# Side-chain replacements in a minibinder against a response regulatory domain

The target was a response regulatory domain-containing protein from Salibaculum, possibly one domain of it: MFNVFDGPDAKCIILSSRPFVLDSLRDLLEQNEAELVQVTDYTALDRTLRCDPEVNFVIIDLDSFDSVISQFESLSRMRVAHCDRPTILLSEEFETDEFGTHRKMLGDISLRVPVLHASLEIALLQAPVNNLEWRKHLDAVPSAPDLAQSAQHEAIGYMHA

The starting binder was a 63-residue helical minibinder: MSEAEREFVREVLRRLRDPYRAFIPGLEGPDAELSEEERRALRFMLAVFARLARREFRRLARR

Computed backbone of the complex, before any changes:
Amino acid sequence: MFNVFDGPDAKCIILSSRPFVLDSLRDLLEQNEAELVQVTDYTALDRTLRCDPEVNFVIIDLDSFDSVISQFESLSRMRVAHCDRPTILLSEEFETDEFGTHRKMLGDISLRVPVLHASLEIALLQAPVNNLEWRKHLDAVPSAPDLAQSAQHEAIGYMHA
Amino acid sequence: MSEAEREFVREVLRRLRDPYRAFIPGLEGPDAELSEEERRALRFMLAVFARLARREFRRLARR
């Protein structure tokens, strides 16, 4: 069911600095004429998402970064600032692929690395569904406390540290 | 795992837990009740981040 990208202009962005992760995803996405953009840090990710509303999926390789706290903070900010972009997390440290909704502020899907083709196909179908739950959650929370403020500060630069 | 590594991982997990709880629907106060699915999801993500934190500690210790 990889055809979720069969609209014109489908585009995926991948945050990863690891070539084998990129290679495992490239063939699948290119088969459906989806554009694939690579960035290697959260600042570049945020800039690209702000500038390009055509990006339909965000894929994040959690193993690309050394600081766990810094990555958690950046990811959480991205999930609020760009809450409408289905997000798939990748890591060698995941024991199983998880397609449920309880990772909300971190991601819509988590896939174990090495990524199985079938798992990626399911994730592309399911991530938009899970993302709807995330957006409903944000609408129901009166004020997402520190994470919403942090995401807004990150999105507009270092004005309100 | 050494005690220093264990302490590093605990501190990382402690710092992650409060921001994550802030976005759980229906969560109120410091002792708010999580559903079983919410607890399972929290344990899953914290376990992953604990493994990532161990990797970080070991990388730092080799320096």
């Amino acid at each position: 069911m990889f055809n979720v990208f069969d609209g014109p202009d489908a585009k995926c962005i991948i945050l990863s600095s690891r070539p084998f992760v990129l290679d495992s995803l490239r063939d699948l996405l290119e088969q459906n004429e989806a554009e694939l953009v690579q960035v290697t840090d959260y600042t570049a990710l945020d800039r690209t998402l702000r500038c390009d509303p055509e990006v339909n999926f965000v894929i994040i390789d959690l193993d690309s970064f050394d600081s766990v706290i810094s990555q958690f903070e950046s990811l959480s900010r991205m999930r609020v600032a760009h809450c409408d972009r289905p997000t798939i997390l990748l890591s060698e440290e995941f024991e199983t692929d998880e397609f449920g909704t309880h990772r909300k502020m971190l991601g819509d899907i988590s896939l174990r690395v090495p990524v199985l083709h079938a798992s990626l196909e399911i994730a592309l179908l399911q991530a938009p569904v899970n993302n709807l739950e995330w957006r409903k959650h944000l609408d129901a929370v009166p004020s997402a406390p520190d994470l919403a403020q942090s995401a807004q500060h990150e999105a507009i630069g270092y004005m309100h540290a | 795992m050494s005690e220093a590594e264990r302490e590093f991982v605990r501190e990382v997990l402690r710092r992650l837990r409060d921001p994550y709880r802030a976005f759980i629907p229906g969560l109120e106060g410091p002792d708010a009740e999580l559903s079983e699915e919410e607890r399972r999801a929290l344990r899953f993500m914290l376990a992953v981040f604990a493994r990532l934190a161990r990797r970080e500690f070991r990388r730092l210790a080799r320096r």

At the site, the binder's first helix lay against a hydrophobic surface including target V68, I69, F72, M105 and L106. Its second helix shared that surface, reached target F94, and presented arginines to the acidic target residues D63, D66, E93 and E95. Every structure and effect on binding described here was computed rather than measured. Each candidate was built from and compared with the best design so far, called the template.

Candidate 1. The combination of F23W, I24L, V48I and L52Q was a predicted loss for binding. In the template's first helix, F23 rested on target V80 and W134 while I24 grazed target H137. In the second, V48 met target F94 and L52 met target E93. The candidate could not be placed reliably on the target, and no single replacement could be blamed. The template was kept.

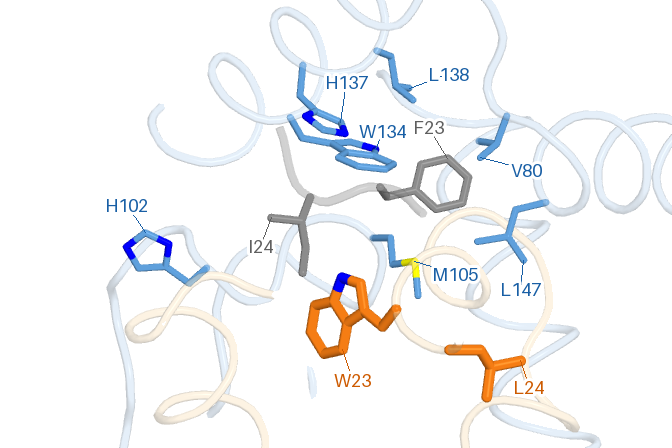
F23W and I24L are overlaid on the earlier pose near target V80, W134 and H137, with old side chains gray, new ones orange and target residues blue. Each close-up shows one of several predicted models, with close polar atoms joined by dashes; the text follows the consensus of the predictions, so the two can differ.

Candidate 2. What F23L with E38Q did, basically, was reduce predicted binding. Leucine kept binder position 23 hydrophobic but removed the ring that lay on target V80 and W134. Glutamine removed a charge from binder E38, a second-helix residue with no consistent partner. No dependable pose emerged to show which change mattered, and both were dropped.

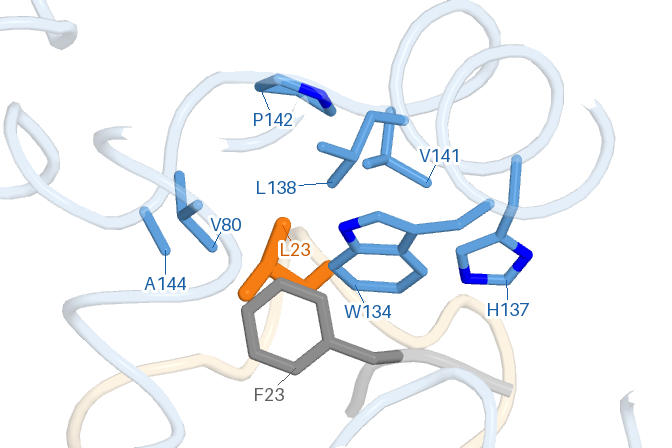
F23L is shown with target V80, W134, H137 and L138.

Candidate 3. Taken on its own, E56R appeared to disfavor modelled binding. Binder E56, late in the second helix, sat against target D66 and S67 and hydrogen-bonded to the backbone of target V68. Arginine's side chain cannot accept a hydrogen bond as glutamate's can, which may explain why the candidate found no convincing placement. E56 stayed.

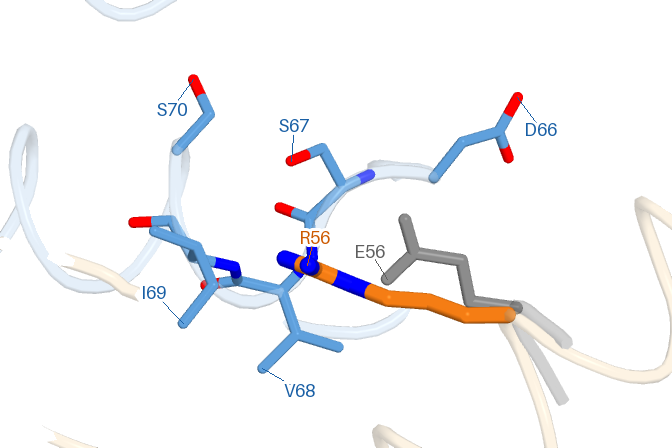
E56R is overlaid on the earlier pose beside target D66, S67 and V68.

Candidate 4. For binding to the target, P19R was predicted to be beneficial. Proline in the binder's first helix had only brushed target F72, whereas arginine lay against both F72 and M105 of the target. Its longer reach probably helped, as may the removal of a proline, which tends to disrupt helices. Binder L52 and E56 gained packing against target V68, although binder V12, L16 and Y20 each lost a contact. This candidate became the template.

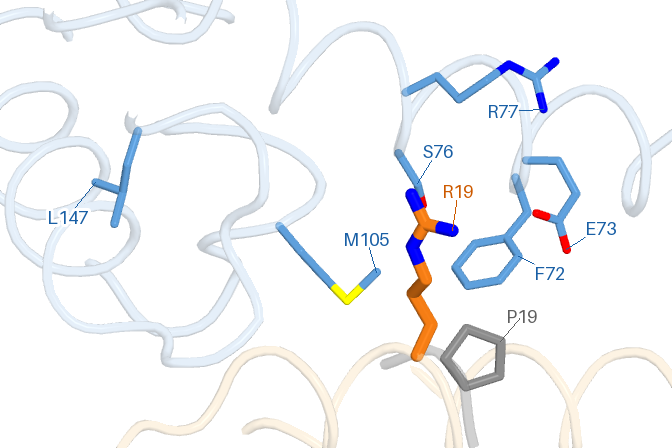
P19R is shown with target F72, E73 and M105.

Candidate 5. In silico, the L16V variant's affinity was on par with the template's. Both leucine and valine at this first-helix position touched target F72, suggesting that the shorter hydrophobic side chain still reached far enough. The replacement was not adopted here.

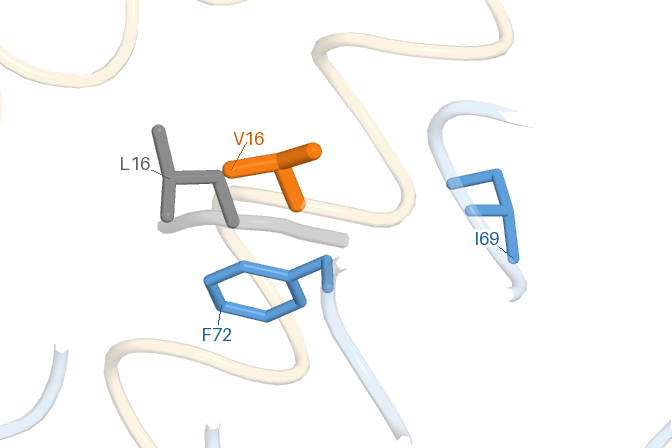
L16V is shown beside target I69 and F72.

Candidate 6. E56D was evaluated for its effect on binding, and the prediction was strongly unfavorable. Aspartate retains the charge of binder E56 but is one methylene shorter, so it plausibly could not reach the backbone of target V68 while fitting beside target D66 and S67. With no trustworthy pose, that remained an inference, but negative charge alone was evidently insufficient. The template stood.

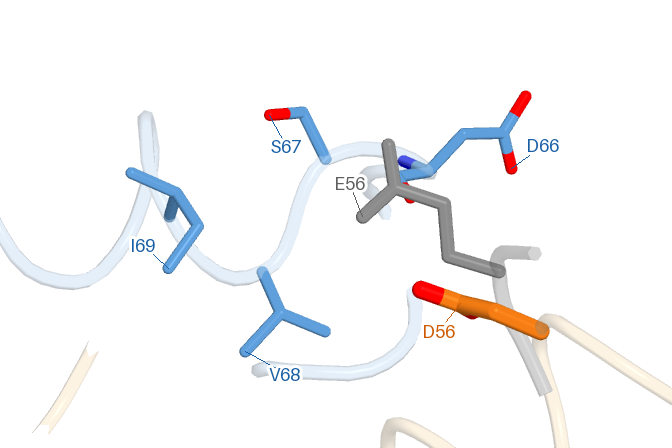
E56D is shown with target D66, S67, V68 and I69.

Candidate 7. F44G was binding-neutral in the prediction. Binder F44, in the second helix, had contacted target F94, E98, H102 and R103, while glycine only skimmed R103. Binder V48 picked up target E93, and some contacts elsewhere disappeared. The contacts did not explain why losing so much packing cost so little. The template kept F44.

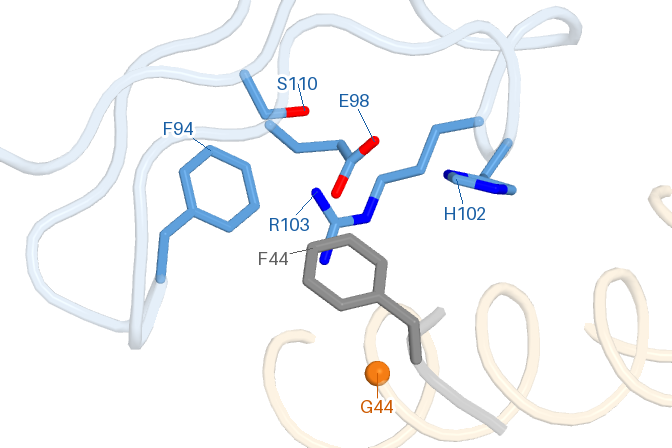
F44G is shown with target F94, E98, H102 and R103.

Candidate 8. What R15V, L16Y, F23E and F49L did together was sharply reduce predicted binding. All had faced hydrophobic surface: binder R15 lay on target I69, L16 on target F72, F23 on a patch including target V80, M105 and W134, and F49 on target V68, F72 and L106. Putting a charge at position 23 or extra bulk at 16 could have been costly, but the candidate had no reliable pose and the effects could not be separated. It was discarded.

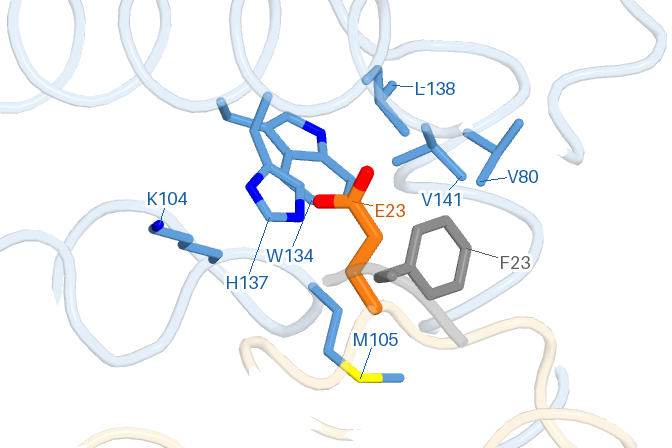
F23E is overlaid on the earlier pose near target V80, M105, W134 and L138.

Candidate 9. Taken as a group, V12A, M45L, R51Q and L52I appeared to disfavor computed binding strongly. Binder V12 had touched target I69, M45 target L106, and L52 target L62, V68 and E93. Binder R51 had formed salt bridges with target E93 and E95. Reshaping the hydrophobic face while removing that charge left the binder's placement uncertain, with no individual cause identifiable. None was carried forward.

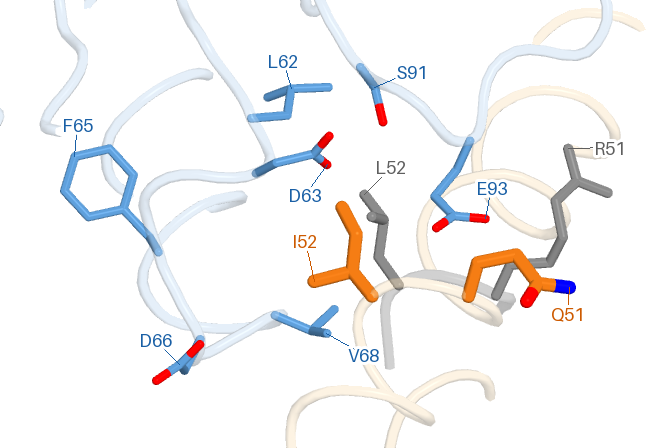
L52I and R51Q are shown with target L62, V68 and E93.

Candidate 10. For predicted binding, the set P25S, A41D, F44G and R51G was beneficial. Binder S25 gave up the proline's contacts with target H137 and A140, and D41 lightly touched target H102, R103 and K104 where alanine had rested on H102. The glycines shed the packing of binder F44 and the salt bridges of binder R51. Meanwhile the pose shifted: binder V12 gained target V68, L16 gained target I69, and R19 exchanged target M105 for E73, while binder F23 lost its hold on target H137 and L138. The new seating, or an acid near a basic loop, may have outweighed the losses. All four replacements entered the template.

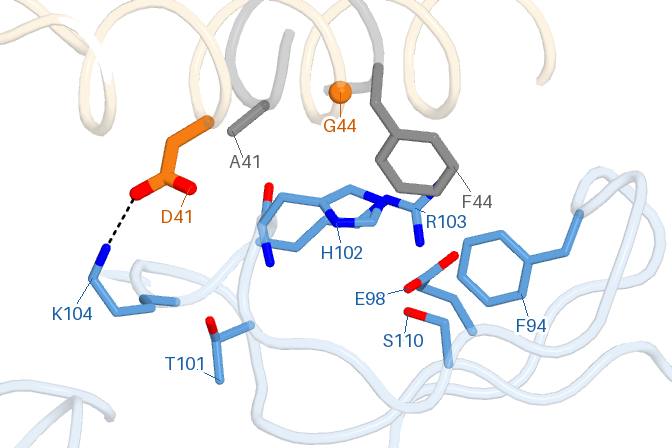
F44G and A41D are shown with target F94, H102, R103 and K104.

Candidate 11. In silico, the affinity of the variant carrying L16A and E56Q declined steeply relative to the template. Binder L16 had nestled against target V68, I69 and F72, whereas alanine scarcely reached the latter two. Binder Q56 lost contact with target S67 but kept the hydrogen bond to the backbone of target V68. Lost hydrophobic packing at position 16 therefore seemed the likelier cause, though this pair did not isolate it. Neither was kept.

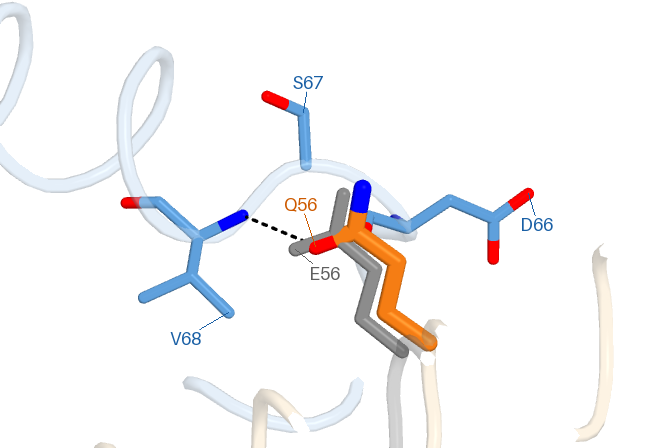
E56Q is shown with target D66, S67 and V68.

Candidate 12. R15Q, L16V, M45I and F49M were evaluated together, and the computed verdict on binding was favorable. Binder Q15 still lay on target I69, and V16 kept only target F72. In the second helix, I45 retained target L106 and traded target F72 for R103, while M49 held target V68 and F72 but released L106. Binder D41 gained packing and a backbone hydrogen bond with target R103, and binder L52 gained target V68. Slimmer side chains may have let the second helix settle closer, but the credit belonged to the group, which joined the template.

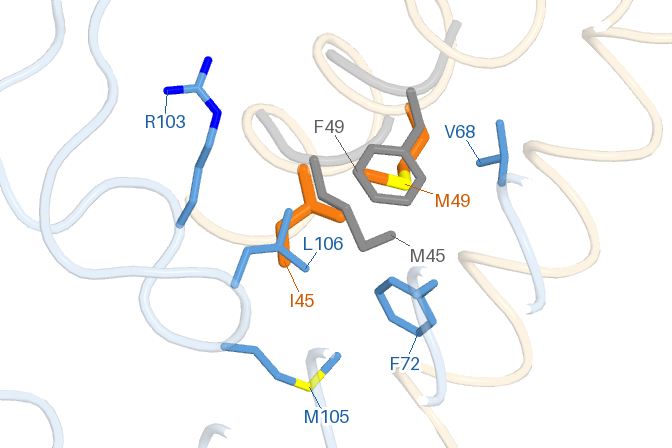
M45I and F49M are shown with target V68, F72, R103 and L106.

Candidate 13. V48L was a predicted gain for binding. Leucine kept the valine's contacts with target F94 and R103 and also reached target L62, while binder E38 gained target H137. The longer side chain probably filled hydrophobic space that valine had left open, and leucine also suits a helix better. L48 was carried forward.

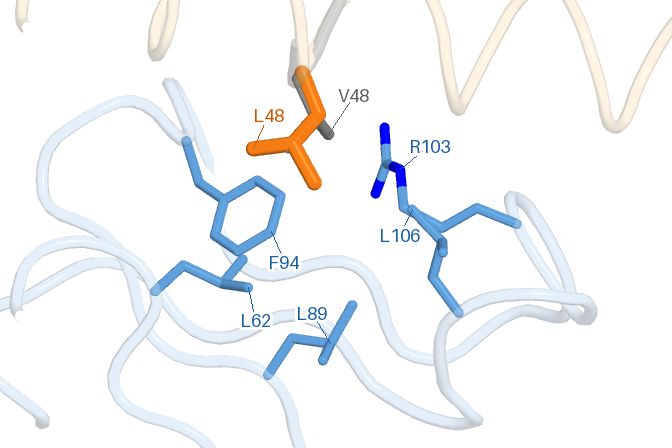
V48L is shown with target L62, F94 and R103.

Candidate 14. What E56Q did, basically, was leave predicted binding as it was. Glutamine lost contact with target S67 but preserved the hydrogen bond to the backbone of target V68 and added one to that of target D66. Set beside arginine and aspartate, this suggested that binder position 56 needed an acceptor of glutamate's length more than a charge. It also pointed further toward L16A as the liability in candidate 11, although the template had since changed. E56 was retained.

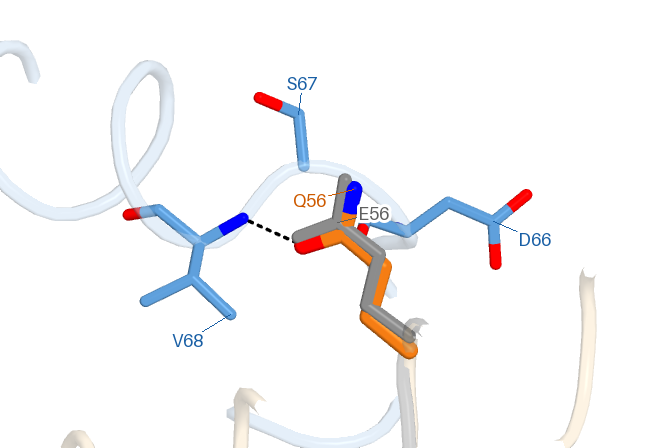
E56Q is shown beside target D66, S67 and V68.

Candidate 15. Taken as a pair, F23V and E28R appeared to favor modelled binding. Binder V23 kept target M105 while giving up target V80 and W134, and R28 touched target V141 as the glutamate had. Binder Y20 gained target F72, I24 gained target M105, and E38 hydrogen-bonded to target H137, though binder M49 and L52 each lost a contact. Removing the ring may have let its neighbors approach, but the charge reversal could also have contributed. Both entered the template.

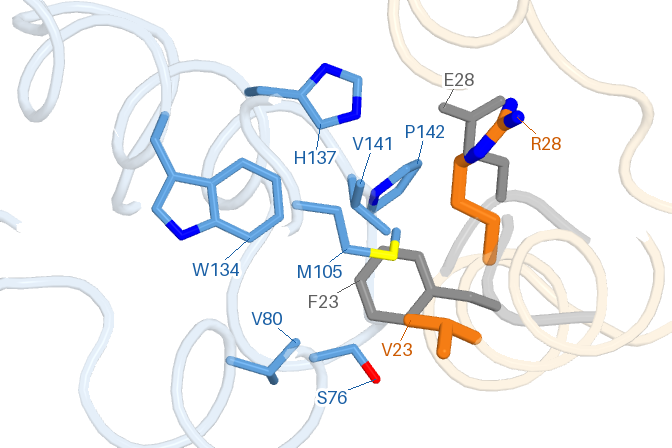
F23V and E28R are shown with target V80, M105, W134 and V141.

Candidate 16. For binding to the target, R19E with G44F was predicted to be inconsequential. Binder E19 still touched target F72, but lost target I69 and replaced a salt bridge to target E73 with a like-charge encounter. Binder F44 lay on target H102, whereas the glycine had made a backbone hydrogen bond to target R103. Binder L48 traded target L62 for E93, and binder R55 no longer sat near the like-charged target R18. Opposing effects may have cancelled, but the contacts did not settle this. The template was unchanged.

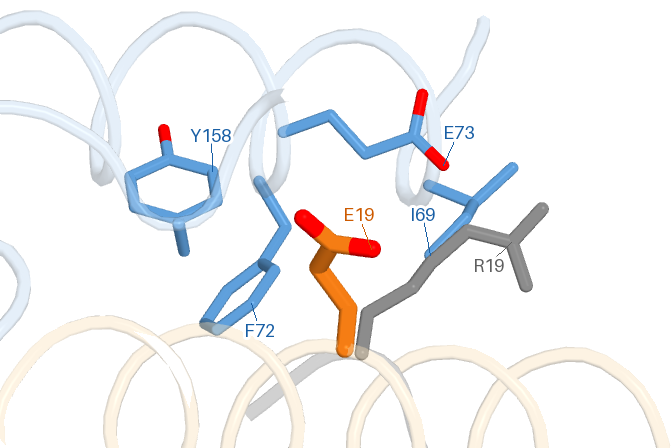
R19E is shown with target I69, F72 and E73.

The best design was candidate 15, predicted to bind far better than the start and modelled with a confident interface. It carried R15Q, L16V, P19R, F23V, P25S, E28R, A41D, F44G, M45I, V48L, F49M and R51G.

Its sequence was: MSEAEREFVREVLRQVRDRYRAVISGLRGPDAELSEEERRDLRGILALMAGLARREFRRLARR

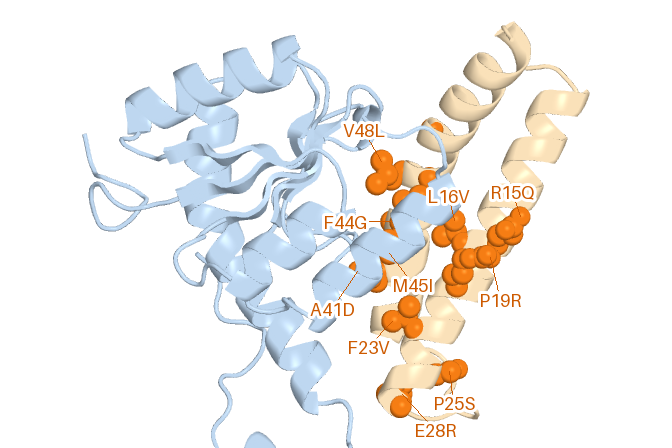
The final complex shows the target in pale blue and the binder in pale orange, with side chains that differ from the start as orange spheres.

For this target, the predictions favored a face of moderately sized hydrophobic side chains. Binder V12, V16, I45 and M49, joined by Y20, covered target V68, I69, F72 and L106, while binder V23 and I24 met target M105. The gains traceable to single replacements came from arginine in place of proline at binder position 19, over target F72, and leucine at 48, reaching target L62.

Around that face, the favored design paired binder D41 with the target loop from R103 to M105, binder E37 with target K104, and binder R55 and R59 with target E92, E93 and D66. Binder position 56 did best with glutamate or glutamine bonded to the backbone of target V68. The predictions argued against arginine or aspartate there and, less certainly, against alanine at 16 or an acid at 23. Aromatic rings at binder positions 23, 44 and 49 and the salt bridges from 51 proved dispensable in the final combination, despite their extensive contacts.